Side-chain swaps in a nanobody against a DUF3841 protein

The surface this nanobody covers is a patch of aromatic and aliphatic side chains drawn from helices, strands and loops, with glutamines and a glutamate alongside. It belongs to the target, a DUF3841 domain-containing protein from Limosilactobacillus fermentum.

Target sequence: MATPIWAWYWMNFQHRRPDFRMDRDFDDQVCMEIEIDEAQILLSDFENWHFVLNDWYLAKVSNEDDWNRQEAWFDQLPAARQTRVKERSWQQIFDITPAHGDWTRKGDCVQGCFWQLNRNQVRRAWRLRKGKRMVELGVPTLSK

Starting nanobody: EVQLVESGGGLVQAGGSLRLSCVASGITISNSILAWYRQPPGNERDWVATIHLDQTLSADSVKGRFTVSRDNAKNTLYLQMNSLEPEDTATYYCWDFLHAIWGQGTLVTVSS

Predicted structure:
């Protein structure tokens, strides 16, 4: 069953190769640099995506006190309204406009979701090794 | 509680057109990432097209021939299929990304 594919779009507001040397979860995996038409990928904020994964209400807040008020308000809603309000709040994950402040990381890490990856879209690939330099792999011939 | 119901499938001649519908209940499709998939006989389910707000994505095999759209007032997703080919024969499913739910499917048969 075909499910969407996920990739990093940028990290720390830049398009750069992630450094996974200290992360054991990626050992012996392959990292690919791909090129994809902007019209064929859905971009979202990585941090805010976790609210969807955890089925959490994503409050739009500017400080800690506002966060507490928004959470208290949400918790008091009837269950059916909670569902509607929560799902509507998740639309915010698609706002990747960088925001600055100690209270937000919006736009810092952006991920992309797409459904089709062709061989000619893979530019470079590396094998990840825990605590070691990545090993670049050969990419199949790109003849059309 | 949450349901997607596809309709509009049938038998059509090669070169013909068909419009599929997917009526949603229990969710509001304007808030959703919605997709069409198809399963050809004896094969895996393949992605066809996705819509989110104003953005649409399509598989290379259907680009230019199939158009995904929706009517938020009717809570309905559409797939307009033009220039149909026998290779388009499949059961077509709609899918809601955030709830990970499928419809029951509607069969499209394209004869040569």
């Amino acid at each position: 069953m075909a499910t969407p594919i996920w990739a990093w779009y940028w990290m720390n507001f830049q398009h750069r190769r992630p450094d996974f040397r200290m992360d054991r979860d990626f050992d012996d995996q392959v990292c690919m640099e791909i090129e994809i038409d902007e019209a064929q990928i859905l971009l979202s904020d990585f941090e805010n995506w976790h609210f969807v994964l955890n089925d959490w209400y994503l409050a739009k807040v500017s400080n800690e006190d506002d966060w507490n008020r928004q959470e208290a308000w949400f918790d008091q809603l009837p269950a059916a309204r909670q569902t509607r309000v929560k799902e509507r709040s998740w639309q915010q994950i698609f706002d990747i406009t960088p925001a600055h402040g100690d209270w937000t990381r919006k736009g810092d890490c952006v991920q992309g979701c797409f459904w089709q990856l062709n061989r000619n879209q893979v530019r470079r690939a590396w094998r990840l090794r825990k605590g070691k330099r990545m090993v670049e792999l050969g990419v199949p011939t790109l003849s059309k | 509680e949450v349901q997607l119901v596809e309709s509009g499938g049938g038998l059509v001649q090669a070169g013909g057109s068909l419009r599929l519908s997917c009526v949603a209940s229990g969710i509001t499709i304007s808030n959703s990432i919605l997709a069409w998939y198809r399963q050809p006989p004896g094969n895996e389910r393949d992605w066809v097209a996705t819509i989110h707000l104003d953005q649409t994505l399509s598989a290379d095999s259907v680009k230019g021939r199939f158009t995904v759209s929706r009517d938020n007032a009717k809570n309905t997703l559409y797939l307009q299929m033009n220039s149909l080919e026998p290779e388009d024969t499949a059961t077509y499913y709609c899918w809601d990304f955030l709830h990970a739910i499928w419809g029951q499917g509607t069969l499209v048969t394209v004869s040569s």

All structures and binding effects here are computed, and none has been measured. The starting model uses all three binding loops (CDR1, CDR2 and CDR3) plus several framework residues. Each round makes one or more swaps in the best nanobody so far, which I call the reference. Numbering runs sequentially along each chain, with no antibody scheme applied.

Round 1. I33L changes a CDR1 isoleucine that rests against target Leu42 and Phe94. For I33L, predicted binding is much lower. The variant has no reliable docked position. Leucine is the same size as isoleucine but branches one carbon farther from the backbone, so shape is the likely problem.

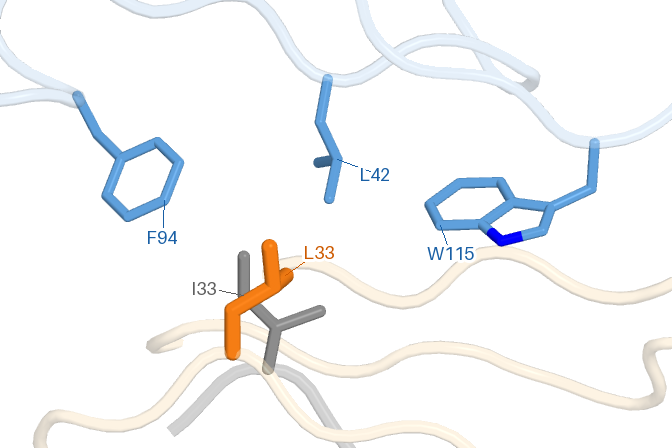
I33L near target Leu42, Phe94 and Trp115, with the old side chain gray, the new one orange and target residues blue. In every panel, a dashed line is a polar contact in that particular model; the discussion ignores those that don't recur across predictions.

Round 2. I33G removes that same side chain from its place against target Leu42 and Phe94. With this swap present, the binder's hold is expected to loosen sharply. Again no convincing complex forms in the model. Glycine offers nothing to pack with and may also make the loop more flexible.

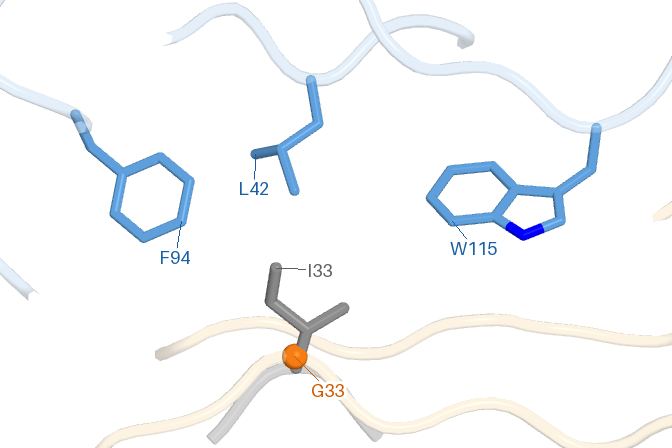
I33G beside target Leu42, Phe94 and Trp115.

Round 3. N31K replaces a CDR1 asparagine whose backbone hydrogen-bonds to target Gln91. Set against the reference, the variant is a weaker predicted binder. Its placement is too uncertain to read contacts from, though a positive charge may be unwelcome near target Arg88.

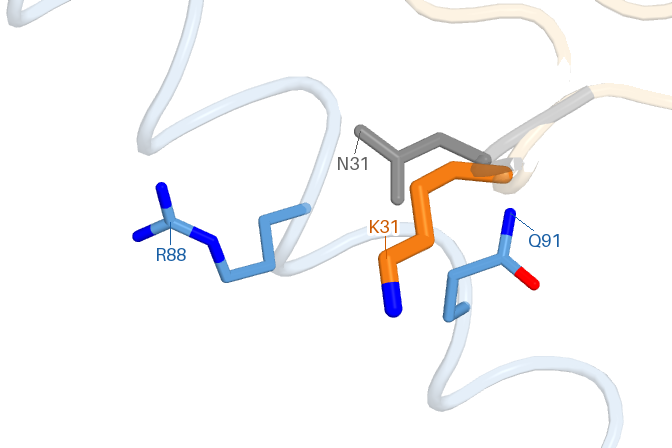
N31K with target Arg88 and Gln91.

Round 4. I33V takes one carbon off the isoleucine that meets target Leu42 and Phe94. Modelled binding strength seems higher than for the reference, so this variant takes its place. Val33 keeps both partners, while binder Gln55 and Leu57 stop packing against target Leu42. Valine retains isoleucine's branch at the beta carbon, which may be why it fits, but the contacts don't explain the gain.

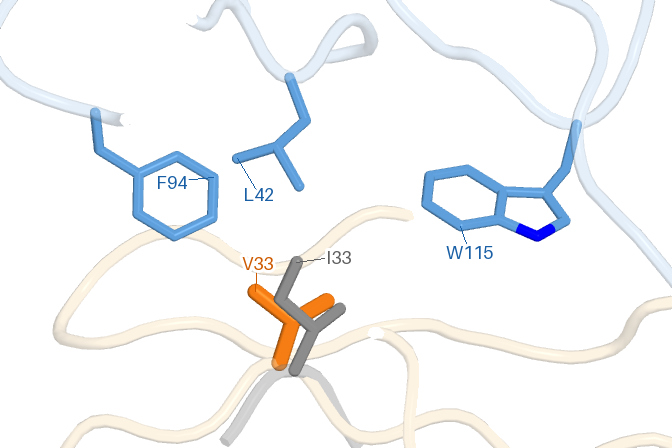
I33V next to target Leu42, Phe94 and Trp115.

Round 5. N31R changes the asparagine that now both touches target Gln91 and bonds to it through the backbone. N31R versus the reference: weaker, by prediction. Arg31 keeps those contacts but lies against target Arg88, and binder Ser58 loses its backbone bond to target Gln40. Repulsion between like charges would account for both the arginine and lysine results.

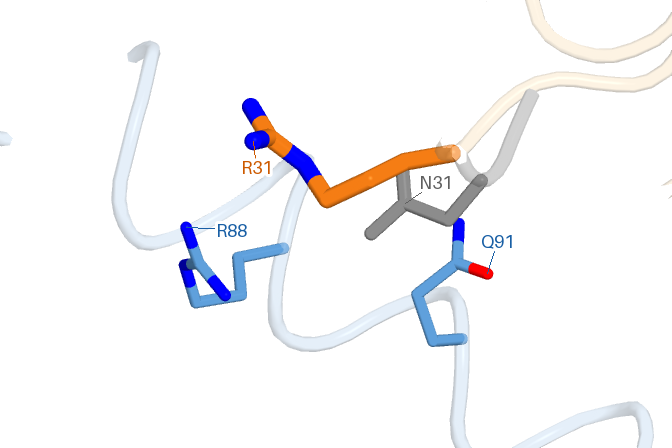
N31R with target Arg88 and Gln91.

Round 6. I27K, S32A and F97Y come together. In CDR1, Ile27 and Ser32 only graze target Glu87 and Gln91 respectively, while CDR3 Phe97 sits against target Pro4, Trp6, Trp49 and Cys113. For this trio, computed binding is far lower. No dependable pose emerges, and the loss can't be assigned to any one swap.

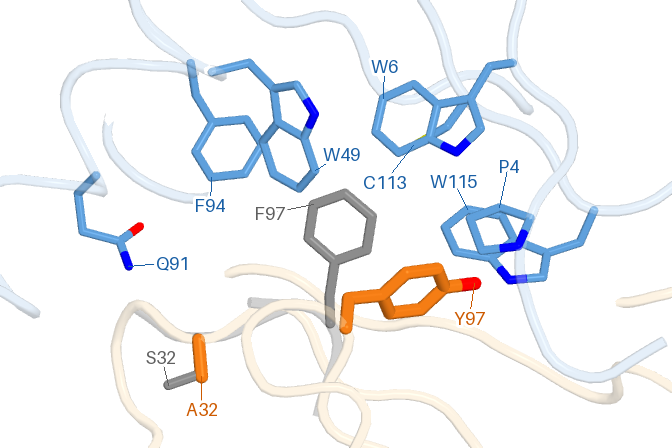
F97Y and S32A overlaid on the reference pose, near target Pro4, Trp6, Trp49 and Gln91.

Round 7. L98N changes a CDR3 leucine in light contact with target Trp49, Val52, Trp90, Gln91 and Ile93. With asparagine there, the hold is predicted to loosen greatly, and the model cannot place the binder with confidence. These neighbours are mostly hydrophobic, so an amide probably gives up water without finding good partners.

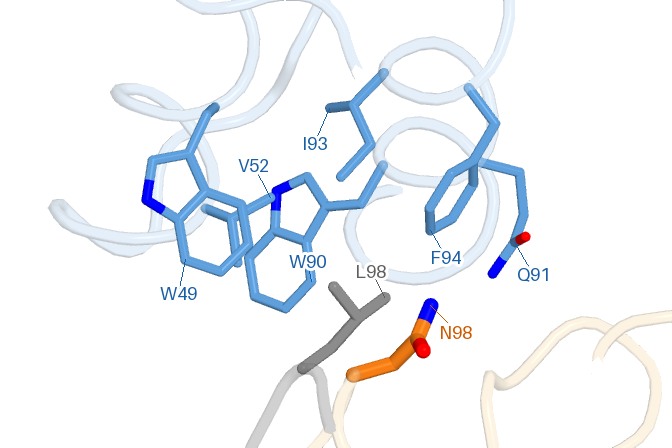
L98N overlaid on the reference pose, among target Trp49, Val52, Trp90 and Ile93.

Round 8. V33I, L98Q and H99R are combined. Binder Val33 contacts target Leu42 and Phe94, Leu98 skims the patch around target Trp49, and CDR3 His99 touches and hydrogen-bonds to target Glu87. Compared with the reference, this is a much weaker binder in the model. There is no trustworthy pose to inspect. Another amide at position 98 is a reasonable suspect, but it isn't tested alone.

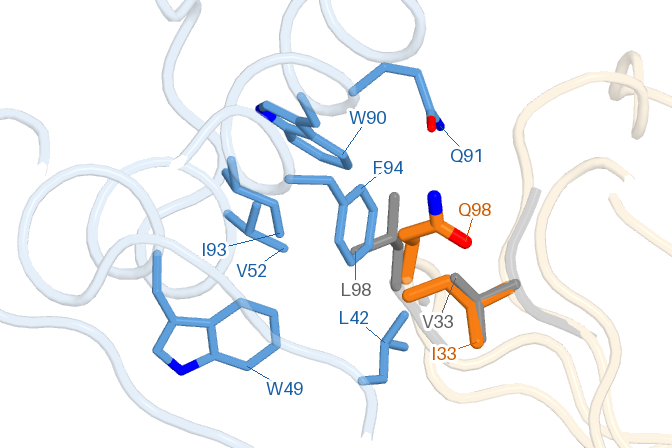
L98Q and V33I overlaid on the reference pose, with target Leu42, Trp49, Trp90 and Phe94.

Round 9. T50W enlarges a CDR2 threonine that leans on target Trp115. Predicted binding strength looks lower than for the reference. Trp50 still meets that tryptophan, but binder Leu57 loses it, and binder Gln55 and Ser58 lose hydrogen bonds to target Ile41 and Gln40. The large ring seems to crowd out its neighbours.

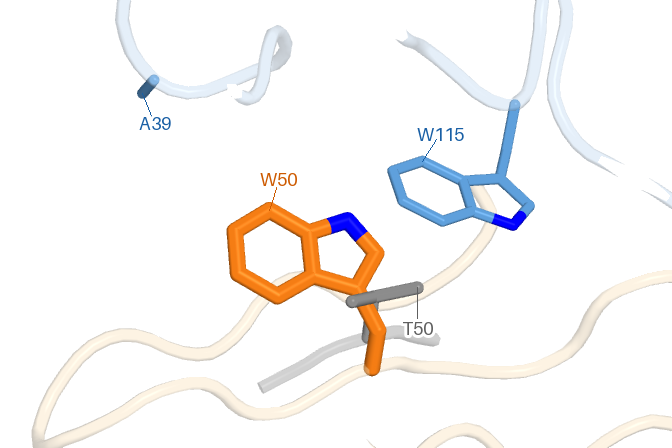
T50W beside target Ala39 and Trp115.

Round 10. L57E, S58I and H99R span CDR2 and CDR3. Binder Leu57 lies on target Gln40, Ile41 and Trp115, the Ser58 backbone bonds to target Gln40, and His99 bonds to target Glu87. These swaps versus the reference: far weaker, as computed. The binding position is unresolved. Burying a charge at position 57 could be costly, though H99R, shared with round 8, or S58I may also contribute.

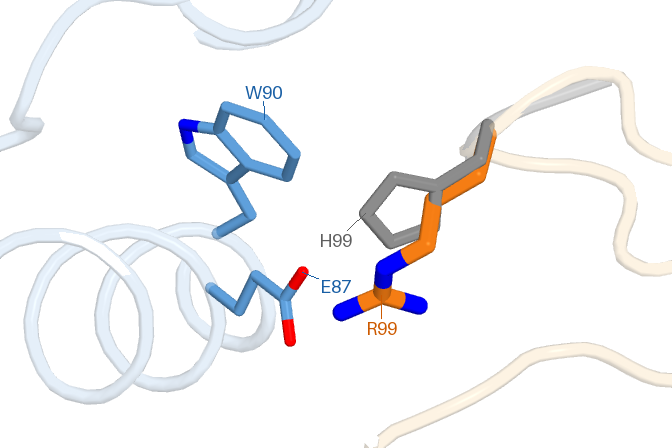
H99R overlaid on the reference pose, near target Glu87 and Trp90.

Round 11. S32D, H52Y and Q55M go in together. Binder Ser32 brushes target Gln91, CDR2 His52 packs against target Leu42 and Phe94, and Gln55 hydrogen-bonds to the target backbone at Glu38 and Ile41. For this set, predicted binding is lower. Asp32 and Tyr52 keep the old contacts, while Met55 trades hydrogen bonds for packing on target Ala39 and Leu42. Binder Asn31 and Ser58 also lose their backbone bonds, so lost polar contacts may explain the combined result.

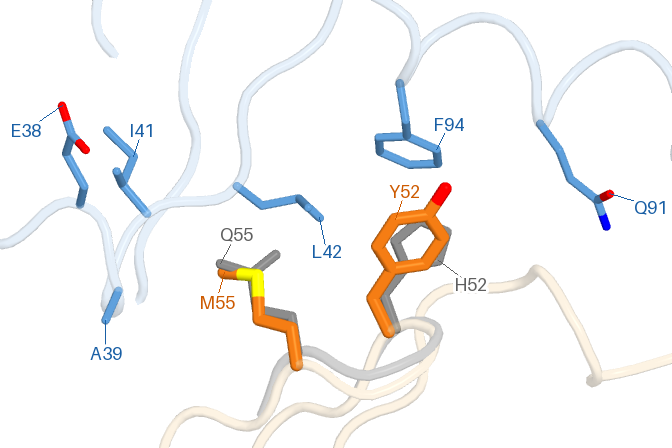
Q55M and H52Y with target Glu38, Ala39, Ile41, Leu42 and Phe94.

Round 12. H52F changes only the histidine against target Leu42 and Phe94. Provided phenylalanine is present, the hold is expected to tighten, and this becomes the reference. Phe52 keeps both partners and adds target Trp49, Ile93 and Cys113, suggesting that a fully nonpolar ring suits this hydrophobic cluster. The whole binder shifts: its Ser30 now bonds to target Glu87, its Asn31 leaves target Gln91 for the backbone of target Val52, and its Val33 leaves target Leu42.

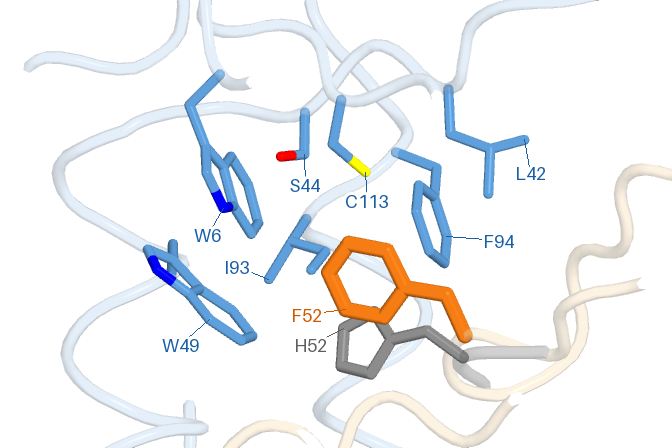
H52F, with the earlier binder overlaid on the variant's pose, among target Leu42, Trp49, Ile93, Phe94 and Cys113.

Round 13. V33T puts a hydroxyl in place of one methyl on the valine, which now rests on target Trp115. Set against the reference, the variant is a far weaker predicted binder. It finds no credible pose. Threonine has nearly valine's shape, so this position apparently needs to be nonpolar as well.

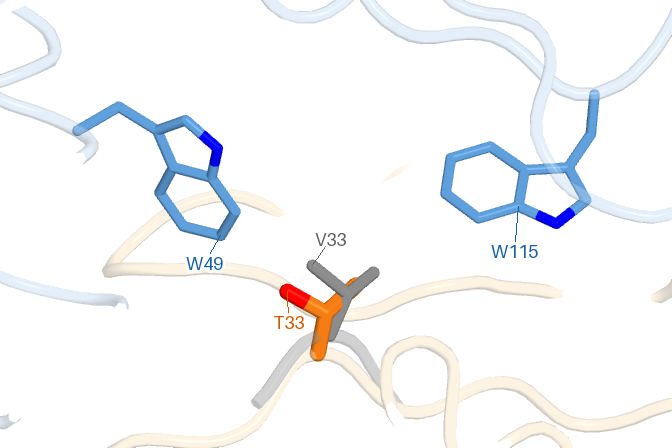
V33T overlaid on the reference pose, near target Trp49 and Trp115.

Round 14. V33L, L57Y and W95F alter three packing residues. Binder Val33 touches target Trp115, Leu57 covers target Gln40, Ile41, Leu42 and Trp115, and CDR3 Trp95 meets target Pro4. Computed binding strength seems far below that of the reference. Leu33 adds target Trp6, Tyr57 loses target Gln40 and Ile41, and Phe95 keeps its partner. Hydrogen bonds from framework Tyr37 also rearrange. Extra bulk may seat the binder poorly, and Leu33 echoes round 1, but no swap is isolated.

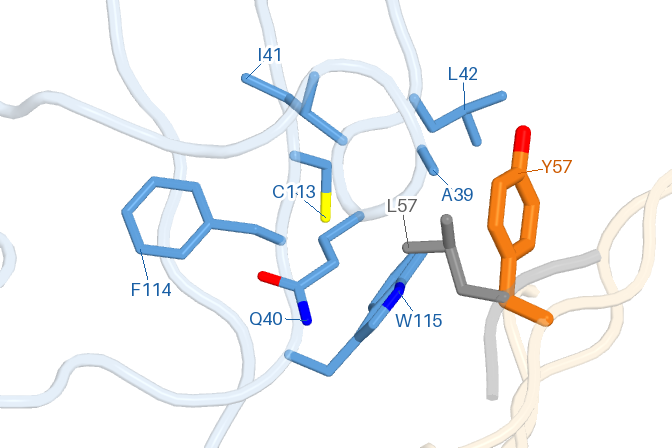
L57Y with target Gln40, Ile41, Leu42 and Trp115.

Round 15. N31F replaces the asparagine that now bonds to the backbone of target Val52 and packs against that residue and target Trp90. N31F versus the reference: much weaker in the model. Phe31 touches target Glu87 instead, framework Asn72 loses its contacts with that glutamate, and binder Leu53 leaves target Val52. The ring cannot hydrogen-bond as an amide does and is probably too large for the spot.

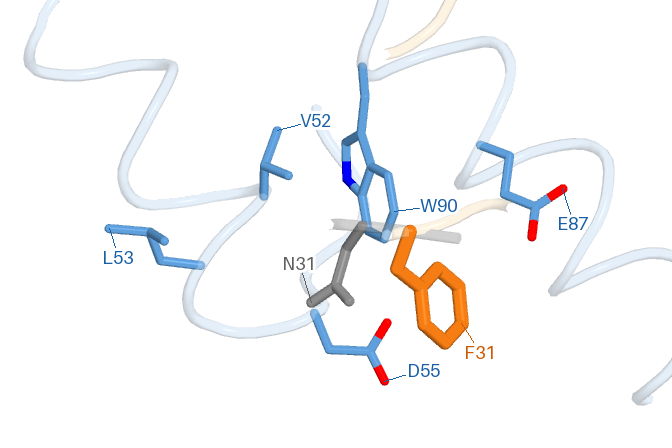
N31F near target Val52, Glu87 and Trp90.

Round 16. D54E lengthens a CDR2 aspartate that touches target Gln91 and bonds to it through the backbone. For D54E, predicted binding is about steady, and the reference keeps aspartate. Glu54 retains the packing without the hydrogen bond, which suggests that this bond adds little.

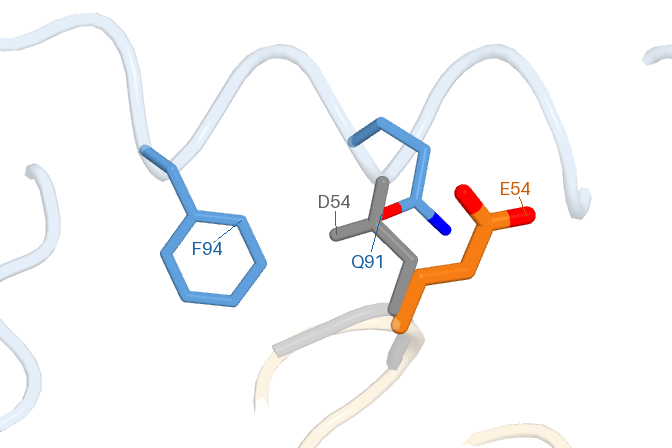
D54E beside target Gln91 and Phe94.

Round 17. S30N, V33I and F97Y are made together. Binder Ser30 touches and bonds to target Glu87, Val33 rests on target Trp115, and Phe97 lies against target Pro4 and Trp6. With all three present, the hold is predicted to tighten, and they carry forward. Each keeps its contacts, while Asn30 adds target Trp90, Ile33 adds target Trp6 and Trp49, and Tyr97 hydrogen-bonds to target Trp6. Binder Leu98 gains target Trp49 as binder Trp95 leaves target Pro4. Fuller contact with the tryptophans plausibly helps, though the credit can't be divided. The shift in round 12 may have made room for isoleucine.

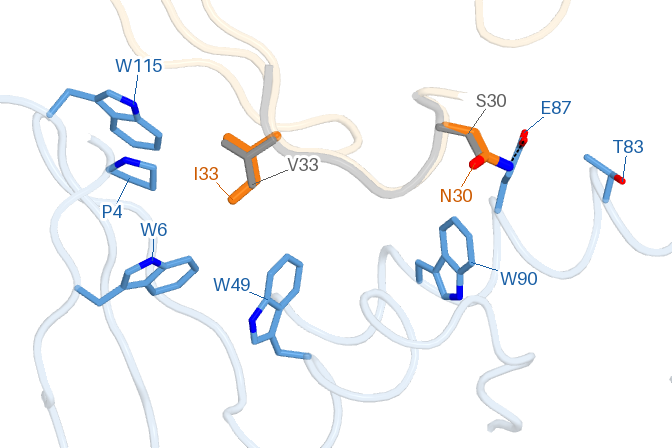
S30N and V33I with target Trp6, Trp49, Glu87, Trp90 and Trp115.

Round 18. Y97R replaces the tyrosine that packs against target Pro4 and Trp6 and hydrogen-bonds to the latter. Against the reference, this variant is computed to be a much weaker binder. Arg97 keeps only the packing on target Trp6, the pose moves, and binder Phe52 loses target Leu42 and Cys113. A ring at position 97 probably helps seat the wider interface.

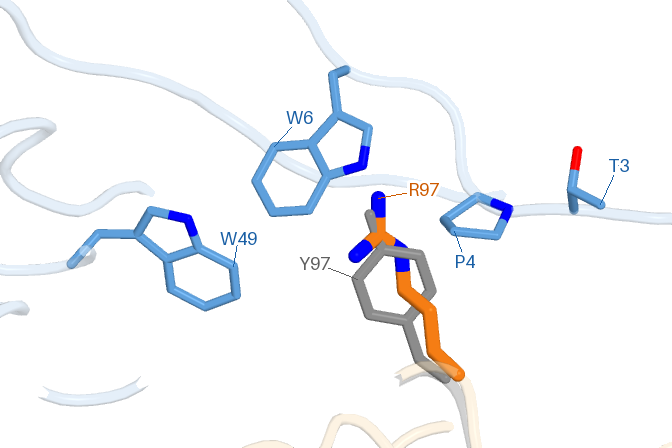
Y97R near target Thr3, Pro4, Trp6 and Trp49.

The best design overall comes from round 17. It differs from the start by S30N, H52F and F97Y, with position 33 back at isoleucine. Its predicted binding is far better than that of the starting nanobody, although the modelled interface is only moderately confident.

Final nanobody: EVQLVESGGGLVQAGGSLRLSCVASGITINNSILAWYRQPPGNERDWVATIFLDQTLSADSVKGRFTVSRDNAKNTLYLQMNSLEPEDTATYYCWDYLHAIWGQGTLVTVSS

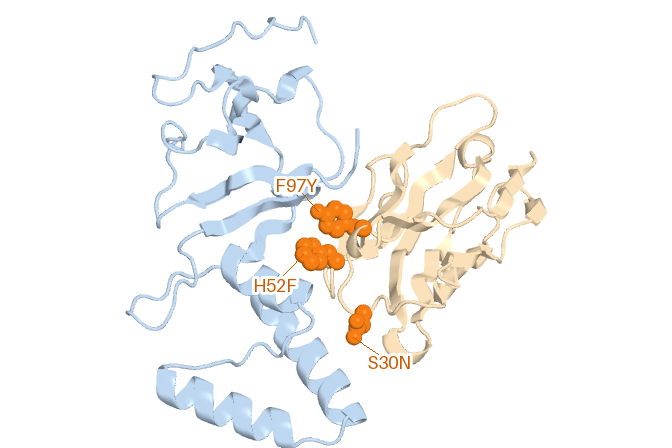
The final complex, with the target pale blue, the binder pale orange and side chains that differ from the start as orange spheres.

So what does this target want? The predictions favor closely fitted hydrophobic side chains at the centre. The clearest case is binder Phe52, set among target Leu42, Trp49, Ile93, Phe94 and Cys113. Binder position 33 does best when nonpolar and beta-branched, meaning valine or isoleucine, and position 97 suits phenylalanine or tyrosine against target Pro4 and Trp6. Binder Leu53, Leu57 and Leu98 extend the packing, though only Leu98 is tested alone, and a compact Thr50 fits beside target Trp115.

Around that core, the models favor small, neutral hydrogen-bonding residues: binder Asn30 facing target Glu87, and binder Asn31 facing the backbone of target Val52. Binder position 54 accepts either acidic residue. The predictions argue against a positive charge or a large ring at binder position 31, leucine, glycine or threonine at 33, tryptophan at 50, arginine at 97 and a polar amide at 98.